User: The target is a toxin of the MqsR family from Pseudomonadota, part of a type II toxin-antitoxin system; the sequence may be one domain of it. The site combines helical residues (Thr15, Gln16, Phe33 to Cys35), strand residues (Tyr19 to His21, Tyr85, Leu87, Asp90) and loops that include Gly17, Ser18, Glu22 to Gly25, Gly36, His60, Ser62, Ala63, Ser65, Ile66, Glu88 and Pro89. The binder is an antibody Fv.

Target sequence: MGFREVKSKVLTYLTQGSYDHEVRGKIDVKNLFQCGLITDEQVIGLIKQCRGSEYEVSPHHSAPSIDVHVLKPVKNGKRWYIKFYFLEPDVVFISVHESGV

Starting VH and VL: VH: DVQLQESGPSLVKPSQTLSLTCSVTGDSVSRNAWSWIRKFPGNRLEYMGYVNLSGEAYYNPSLKSRISITRDTSKNQYYLDLNSVTTEDTATYYCANRRLDYWGQGTLVTVSA VL: DIVLTQSPATLSVTPGNSVSLSCRASQSVGLQLHWYQQKSHESPRLLIKYASQLVSGIPSRFSGSGSGTDFTLSINSVETEDFGMYFCQQRRYFPDTFGGGTKLEIK

Predicted complex (target, then binder):
Amino acid sequence: MGFREVKSKVLTYLTQGSYDHEVRGKIDVKNLFQCGLITDEQVIGLIKQCRGSEYEVSPHHSAPSIDVHVLKPVKNGKRWYIKFYFLEPDVVFISVHESGV
Amino acid sequence: DVQLQESGPSLVKPSQTLSLTCSVTGDSVSRNAWSWIRKFPGNRLEYMGYVNLSGEAYYNPSLKSRISITRDTSKNQYYLDLNSVTTEDTATYYCANRRLDYWGQGTLVTVSA
Amino acid sequence: DIVLTQSPATLSVTPGNSVSLSCRASQSVGLQLHWYQQKSHESPRLLIKYASQLVSGIPSRFSGSGSGTDFTLSINSVETEDFGMYFCQQRRYFPDTFGGGTKLEIK
């Protein structure tokens, strides 16, 4: 599945509310979406601006048949890091944060 | 055709460890995230925690350090250990996937002297 | 933890009539609100996911609505097999939490 299909799919799932988050111990400052500091509408806006050159994919370390997707969109001069995988019928977010400002 | 089934003791004495097994068929334990839920007398449901695709576990803070959720991918099973039980831990225990659209049949565990 | 308050606690209905069950969250959960049915001696059964999405195999007389903090499960023309407990559940903020339930019983 290429960038355009992944982008379309995650946007559809976000719009439908079909998403979850990985909980990472006590504090998850790397997932602003999980903790409610950024809304699903804001995440949708970030992903819509993402270009194919800002996309990476790799196998999940513990479940290699599952792809992990990374989107690095730029909005208002700030780069974002958005990491997720699909676990049908949901998208599961691992990271949503500003990166390397 | 994913099926989950709980197994373990139905009676546990106070201060002991409650240990349950969930056997999964129709899916691989390593390809999903798996939950434990309990239902107290009086119909109150509590989400206890889950183990993710990496085998890392996440717990309801209400259970603090008493709970452990682990898995064995070679047996296609995952486990609940709840330490230092009291009569207030008497409940029906369910295994389920993280999304809670597949549930085991439930097993009643009574904590009594 | 997000508190989900279901009302009423018990709802008595004559088969054929329509009912609405309320679930109210202590803070916004967006669309991350799900509805379950549990009959005696059975495991919970998912009816509605993400506030309003009917699960495959669930009768169309069931519907869900709401977002944020206020959610409703509606059953049009209740049938005798619909009697039992109904729970709402949120999955937006860990730990997941459940409402206290509404018992649907024959009038």

What should I keep in mind before we discuss replacements?

Reply: All structures and binding effects here are model predictions, not laboratory findings. Numbers run sequentially along each chain. The starting Fv is the first parent sequence, and the model does not place it reliably on the target, so its contacts can't be read residue by residue.

User: Take Leu31 of VL, in CDR-L1. What does L31N do?

Reply: The modelled interaction gets weaker, so Leu31 stays. Asparagine swaps a greasy side chain for a polar one, which may suit this spot less well. That is only an inference, because neither version has a dependable pose.

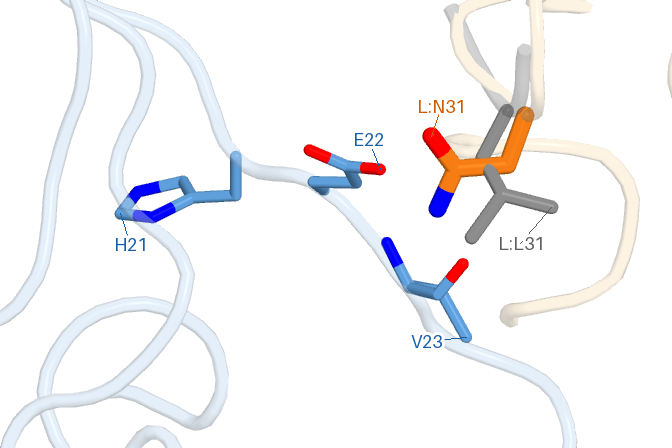
VL L31N, with the earlier binder laid onto the new pose, near target His21, Glu22 and Val23; the old side chain is gray, the new one orange and the target's residues blue. Throughout, dashed lines are the polar contacts of just the one model drawn; the text counts only contacts that most of the models share.

User: And K49V in VL, a framework position beside CDR-L2?

Reply: This variant is expected to be a weaker binder, and the parent sequence keeps Lys49. Valine removes a positive charge and shortens the side chain. Whether either change matters directly at the interface is unclear, since no contact can be assigned before or after.

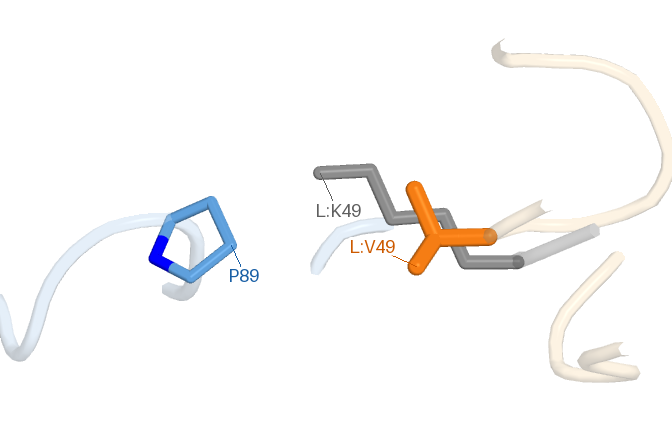
VL K49V, with target Pro89 drawn.

User: Moving to VH, what about N32S in CDR-H1?

Reply: N32S is predicted to be damaging, so Asn32 remains. Serine is still polar but smaller, and it lacks the amide group. With no reliable placement for either version, the contacts don't explain the loss.

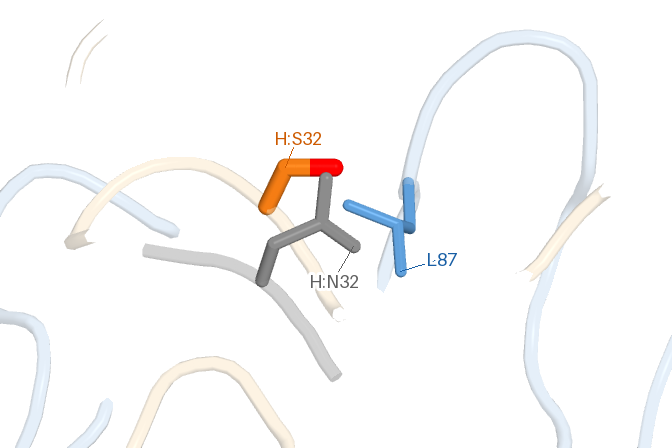
VH N32S, with target Leu87 drawn.

User: In CDR-L2, how does Y50F in VL fare?

Reply: The predicted effect is negative, and Tyr50 is retained. The two side chains are both aromatic and differ by one hydroxyl, so a lost polar interaction is a reasonable suspicion. No such bond can be confirmed here, as the model settles on no pose for either version.

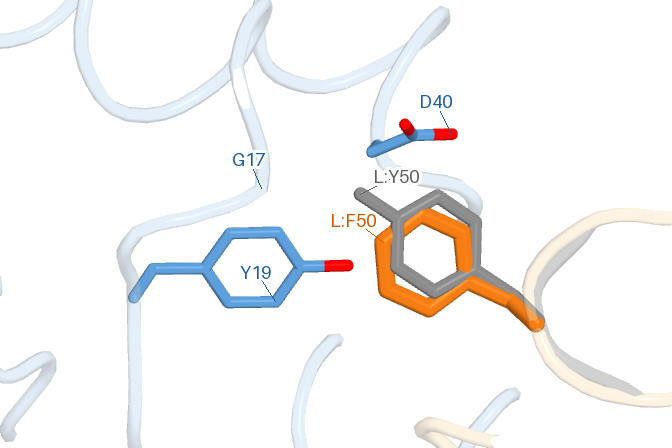
VL Y50F, with the earlier binder laid onto the new pose, near target Gly17, Tyr19 and Asp40.

User: What happens with R92V in CDR-L3 of VL?

Reply: The interaction is modelled as weaker with valine, so Arg92 stays in place. The replacement trades a long, charged side chain for a short, hydrophobic one, probably giving up reach and hydrogen-bonding ability. The contacts themselves remain unresolved on both sides of the change.

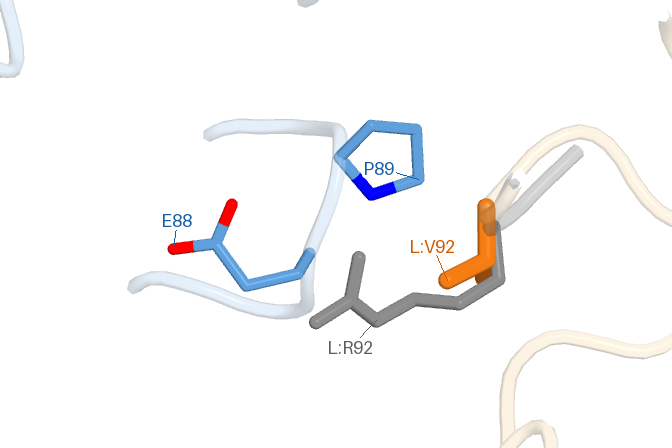
VL R92V, with the earlier binder laid onto the new pose, near target Glu88 and Pro89.

User: Its neighbor is Tyr93. What does Y93D do?

Reply: Y93D is predicted to be damaging, and Tyr93 is kept. Aspartate removes the aromatic ring and introduces a negative charge; losing the ring may be what hurts. There is no trustworthy pose to test that against.

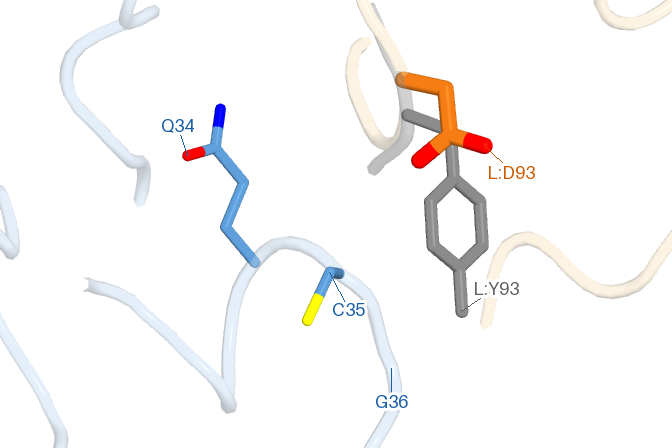
VL Y93D, with target Gln34, Cys35 and Gly36 drawn.

User: Back to VH position 32. Does N32H behave differently from N32S?

Reply: No, this variant too is expected to be a weaker binder than the parent sequence, which still carries Asn32. Histidine is larger than asparagine and serine is smaller, so size in one direction can't account for both results. The cause stays open, with no contacts to consult.

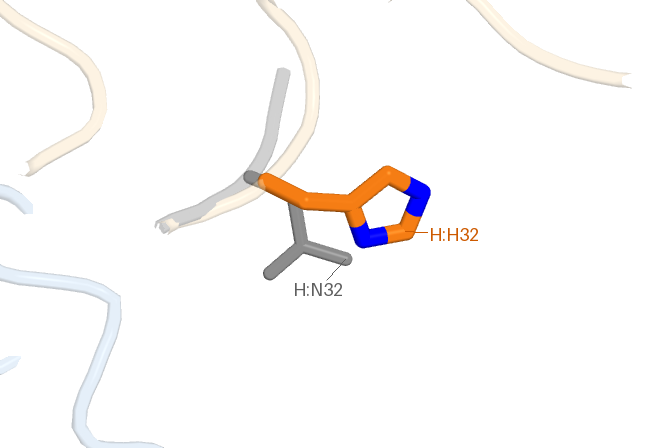
VH N32H, with the earlier binder laid onto the new pose; no target residue is close enough to be drawn.

User: How about Q53H in CDR-L2 of VL?

Reply: The modelled interaction gets weaker, leaving Gln53 in the parent sequence. Histidine replaces a flexible amide with a ring, so it may not offer the same hydrogen bonding. No defined contact is available for either residue to support that idea.

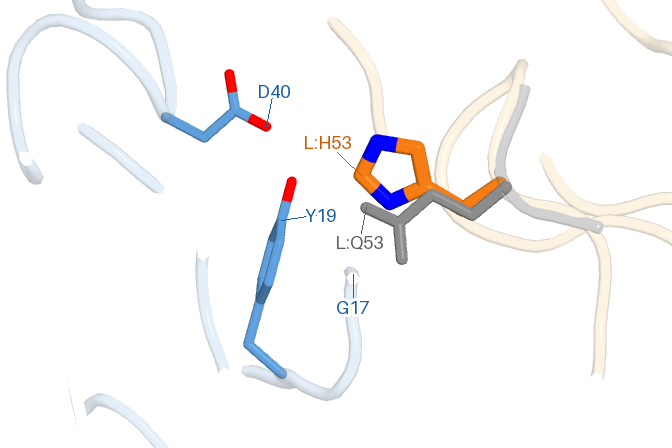
VL Q53H, with the earlier binder laid onto the new pose, near target Gly17, Tyr19 and Asp40.

User: In CDR-H2 of VH, what is the effect of L53P?

Reply: It is negative in the predictions, and Leu53 stays. Proline is smaller than leucine and restricts the backbone, so it could disturb the loop as well as reduce hydrophobic contact. The model can't separate those possibilities, because it places neither version dependably.

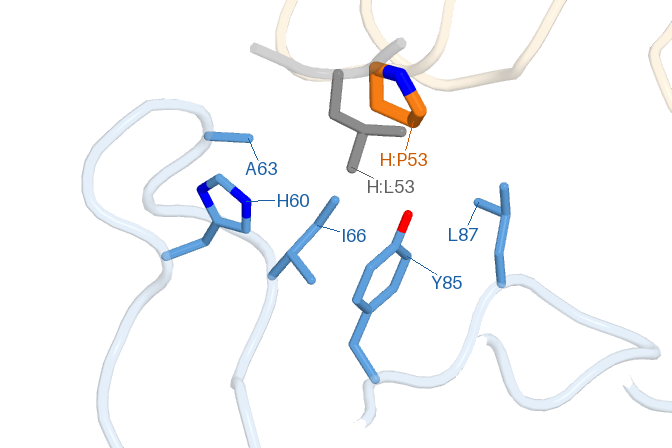
VH L53P, with target His60, Ala63, Ile66, Tyr85 and Leu87 drawn.

User: VL position 31 again, now with a hydrophobic replacement: L31F?

Reply: L31F is also predicted to be damaging, so Leu31 remains. Since phenylalanine is hydrophobic too, polarity alone doesn't explain what happens at this position. The larger aromatic ring may simply fit less well, though no resolved contact shows a clash.

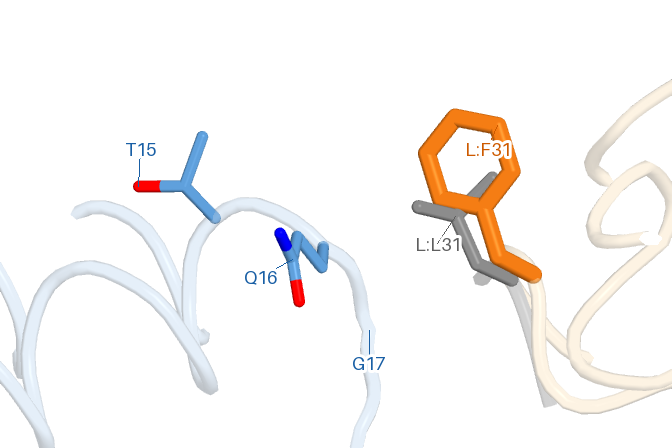
VL L31F, with target Thr15, Gln16 and Gly17 drawn.

User: What about R98L in CDR-H3 of VH?

Reply: Leucine makes this an expected weaker binder, and Arg98 is retained. The site contains acidic residues, including Asp20 and Asp90, so losing a positive charge is a plausible handicap. Which target residue Arg98 would meet can't be told from these models.

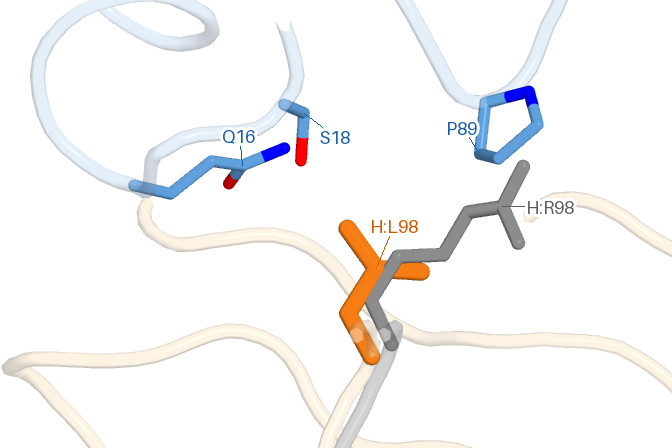
VH R98L, with the earlier binder laid onto the new pose, near target Gln16, Ser18 and Pro89.

User: Would a positive charge do any better at VH position 32, as in N32R?

Reply: It does not: the interaction is again modelled as weaker, and Asn32 stays. Serine, histidine and arginine have now all ranked below asparagine here, despite their different sizes and charges. No contact accounts for that preference.

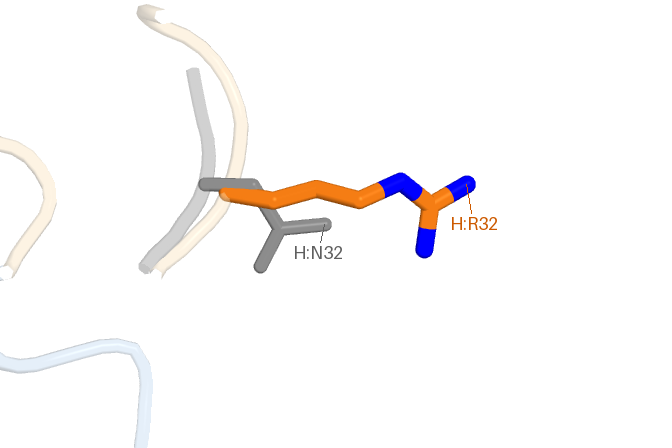
VH N32R, with the earlier binder laid onto the new pose; no target residue is close enough to be drawn.

User: Now a pair: N52Y in CDR-H2 of VH, joined with L31N in CDR-L1 of VL. What does N52Y/L31N do?

Reply: The pair is predicted to be damaging, so both original residues stay. L31N was already unfavorable alone, which means the result can't be pinned on tyrosine at VH position 52. Neither residue has a defined contact before or after.

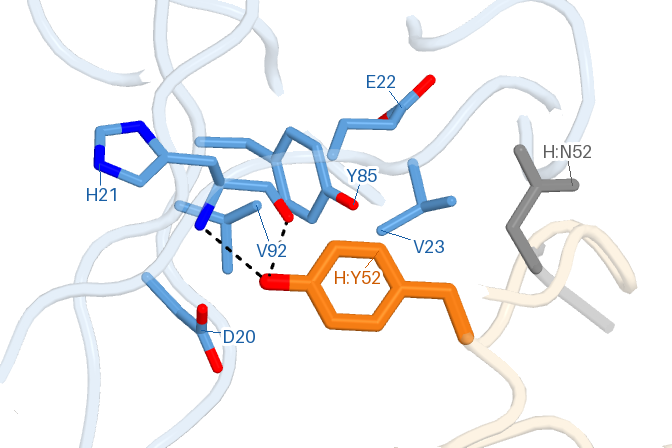
VH N52Y from the N52Y/L31N variant, with target Asp20, His21, Glu22, Val23, Tyr85 and Val92 drawn.

User: In CDR-H3 of VH, R99K keeps the positive charge. Is that enough?

Reply: Apparently not; the predicted effect is negative and Arg99 is kept. Because lysine is also positively charged, charge alone doesn't explain the result. Arginine's broader, flatter end group can form more hydrogen bonds, which may matter, but no reliable pose shows it doing so.

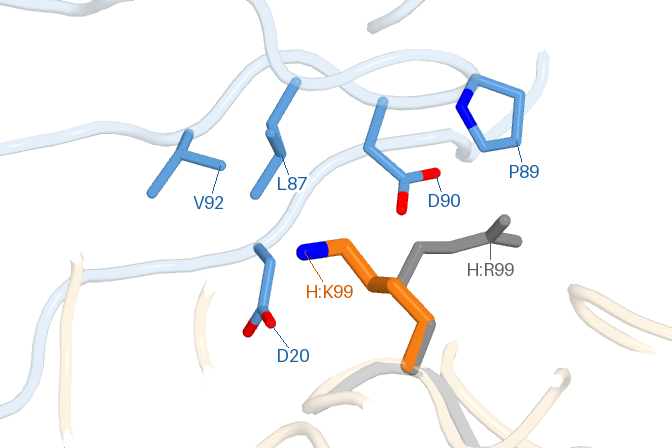
VH R99K, with target Asp20, Leu87, Pro89, Asp90 and Val92 drawn.

User: What does Y58E do in CDR-H2 of VH?

Reply: The modelled interaction gets much stronger, and Y58E joins the parent sequence. Tyr58 had no contact that could be assigned, whereas Glu58 sits in a confident pose against the target's Val23. Arg24 lies next along the chain, so a negative charge may suit this neighborhood better than a neutral ring. That remains an inference, as no salt bridge is seen.

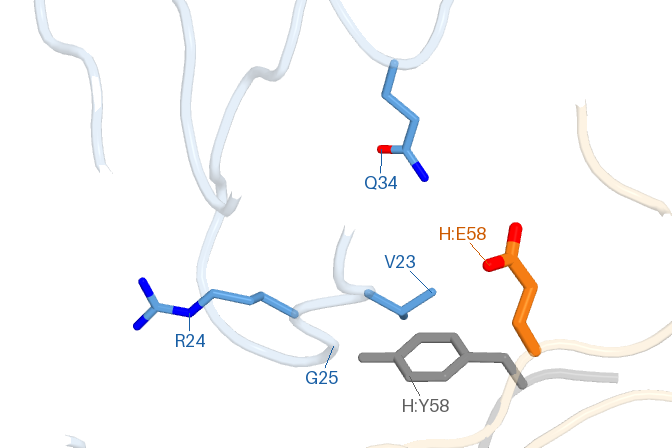
VH Y58E, with target Val23, Arg24, Gly25 and Gln34 drawn.

User: With Glu58 in place, consider R31L in CDR-H1 of VH together with Y93F in CDR-L3 of VL. How does R31L/Y93F fare?

Reply: This variant is expected to be a stronger binder, and both replacements are carried forward. VH Arg31 made only light contact with Ser65, Ile66 and Leu87; Leu31 still touches them lightly and adds Ala63. VL Tyr93 grazed Gln34, Cys35 and Gly36, while Phe93 lies firmly against Gly36.

Elsewhere, VH Glu56 now packs against Arg24 and hydrogen-bonds to the backbone of Gly25, and VL Arg92 packs against Phe33. More hydrophobic side chains may suit these two spots, but the pair was tried only together, so neither replacement can claim the gain.

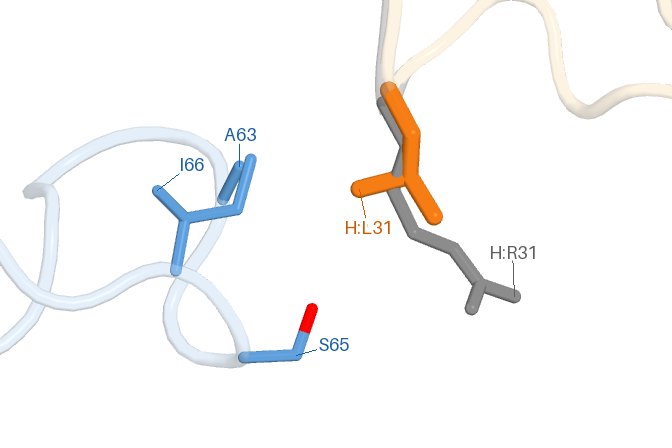
VH R31L from the R31L/Y93F variant, with target Ala63, Ser65 and Ile66 drawn.

User: Next to that leucine in CDR-H1 is Ala33. What does A33L do?

Reply: A33L is predicted to be advantageous, and it enters the parent sequence. Ala33 had no steady contact with the target; Leu33 reaches Tyr85 and Leu87, though lightly. The larger hydrophobic side chain probably helps by meeting these residues.

The rest of the interface shifts as well. VH Tyr50 gains a hydrogen bond to the backbone of Val23, and VH Ser54 gains one to Ser62. In exchange, VH Glu56 no longer packs against Arg24, VL Arg91 loses a salt bridge with Asp90, and VL Arg92 loses a hydrogen bond to Tyr19. The prediction favors the new arrangement overall.

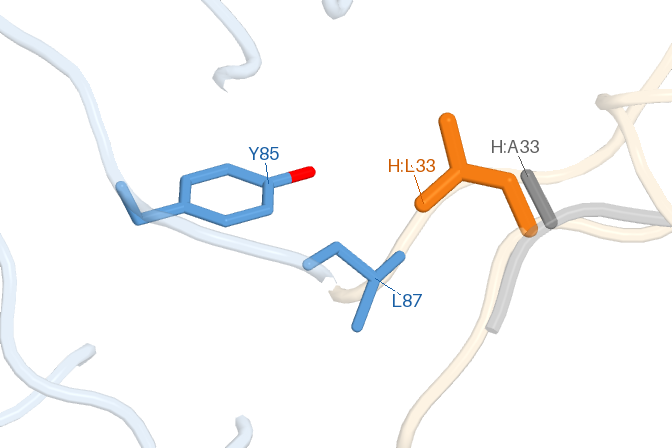
VH A33L, with target Tyr85 and Leu87 drawn.

User: And two replacements in CDR-H2 of VH, L53I/E56K?

Reply: The interaction is modelled as weaker, so Leu53 and Glu56 both stay. Leu53 packs against His60, Ile66 and Tyr85, but Ile53 keeps only His60 and Tyr85. Position 56 lightly touches Val23, Arg24 and Gly25 with either residue, though lysine puts a positive charge near Arg24, which may be unfavorable.

The hydrogen bonds from VH Tyr50 to the backbone of Val23 and from VH Ser54 to Ser62 also disappear. The two replacements came together, so their separate effects are unknown.

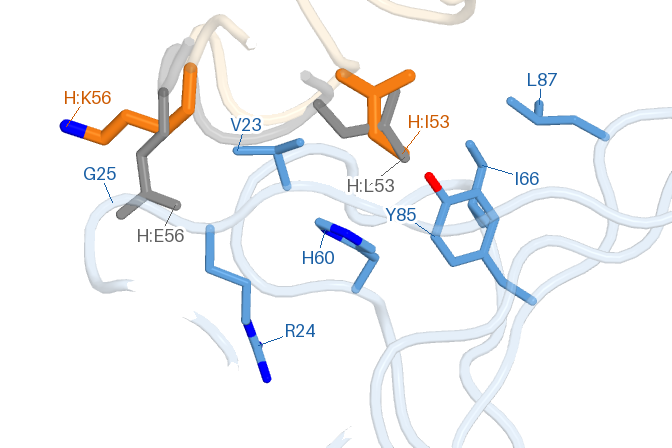
VH L53I/E56K, with target Val23, Arg24, Gly25, His60, Ile66, Tyr85 and Leu87 drawn.

User: Which design ranks best overall, then?

Reply: The parent sequence that includes A33L. It carries Y58E, R31L and A33L in VH and Y93F in VL, and it is predicted to be a far stronger binder than the starting Fv.

Best design, VH and VL: VH: DVQLQESGPSLVKPSQTLSLTCSVTGDSVSLNLWSWIRKFPGNRLEYMGYVNLSGEAEYNPSLKSRISITRDTSKNQYYLDLNSVTTEDTATYYCANRRLDYWGQGTLVTVSA VL: DIVLTQSPATLSVTPGNSVSLSCRASQSVGLQLHWYQQKSHESPRLLIKYASQLVSGIPSRFSGSGSGTDFTLSINSVETEDFGMYFCQQRRFFPDTFGGGTKLEIK

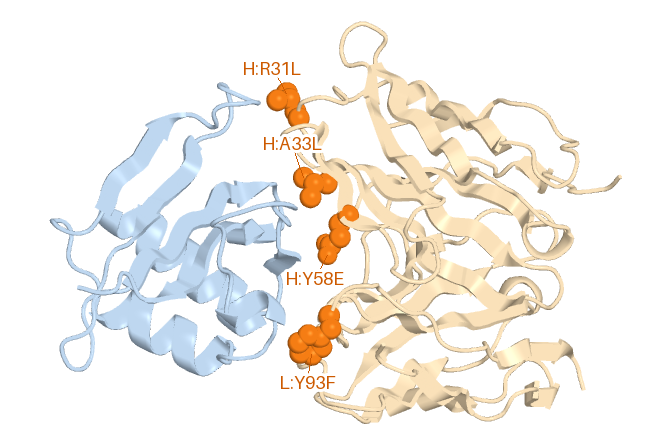
The whole final complex, with the target pale blue, the binder pale orange and the side chains that differ from the start shown as orange spheres.

User: What does this target want from a binder?

Reply: The predictions favor four kinds of contact. First, the acidic residues Asp20 and Asp90 call for arginines. In the best design, VH Arg98 and VL Arg91 form salt bridges with Asp20, and VH Arg99 forms one with Asp90. R98L and R99K both ranked lower, so avoid removing the charge at 98 or assuming that lysine can stand in at 99.

Second, the stretch from Glu22 to Gly25 suits polar or acidic side chains from CDR-H2. VH Asn52 hydrogen-bonds to Glu22 and to the backbone of Val23, Tyr50 also bonds to that backbone, and Glu58 packs against Val23. Glu58 has the clearest support, as Y58E brought a large gain by itself. Keeping Glu56 seems prudent, though lysine there was tested only alongside L53I.

Third, the surface around His60, Ile66, Tyr85 and Leu87 wants hydrophobic side chains of suitable shape. VH Leu33 is supported by a single replacement. Leu53 is the better choice over proline, and probably over isoleucine, while Leu31 is promising but was tested only with VL Y93F.

Fourth, VL covers the stretch from Gln16 to Tyr19 and the Phe33 to Gly36 region. Leu31 packs against Gly17, and both asparagine and phenylalanine ranked below it. Gln32 and Gln53 hydrogen-bond to the target's backbone, Tyr50 bonds to Asp90 through a side chain that phenylalanine can't fully mimic, and Arg92 packs against Tyr19 and Phe33. At position 93, an aromatic residue looks preferable to aspartate, with phenylalanine's advantage over tyrosine still unproven.

VH Asn32 and VL Lys49 are also best left alone, although the contacts don't say why.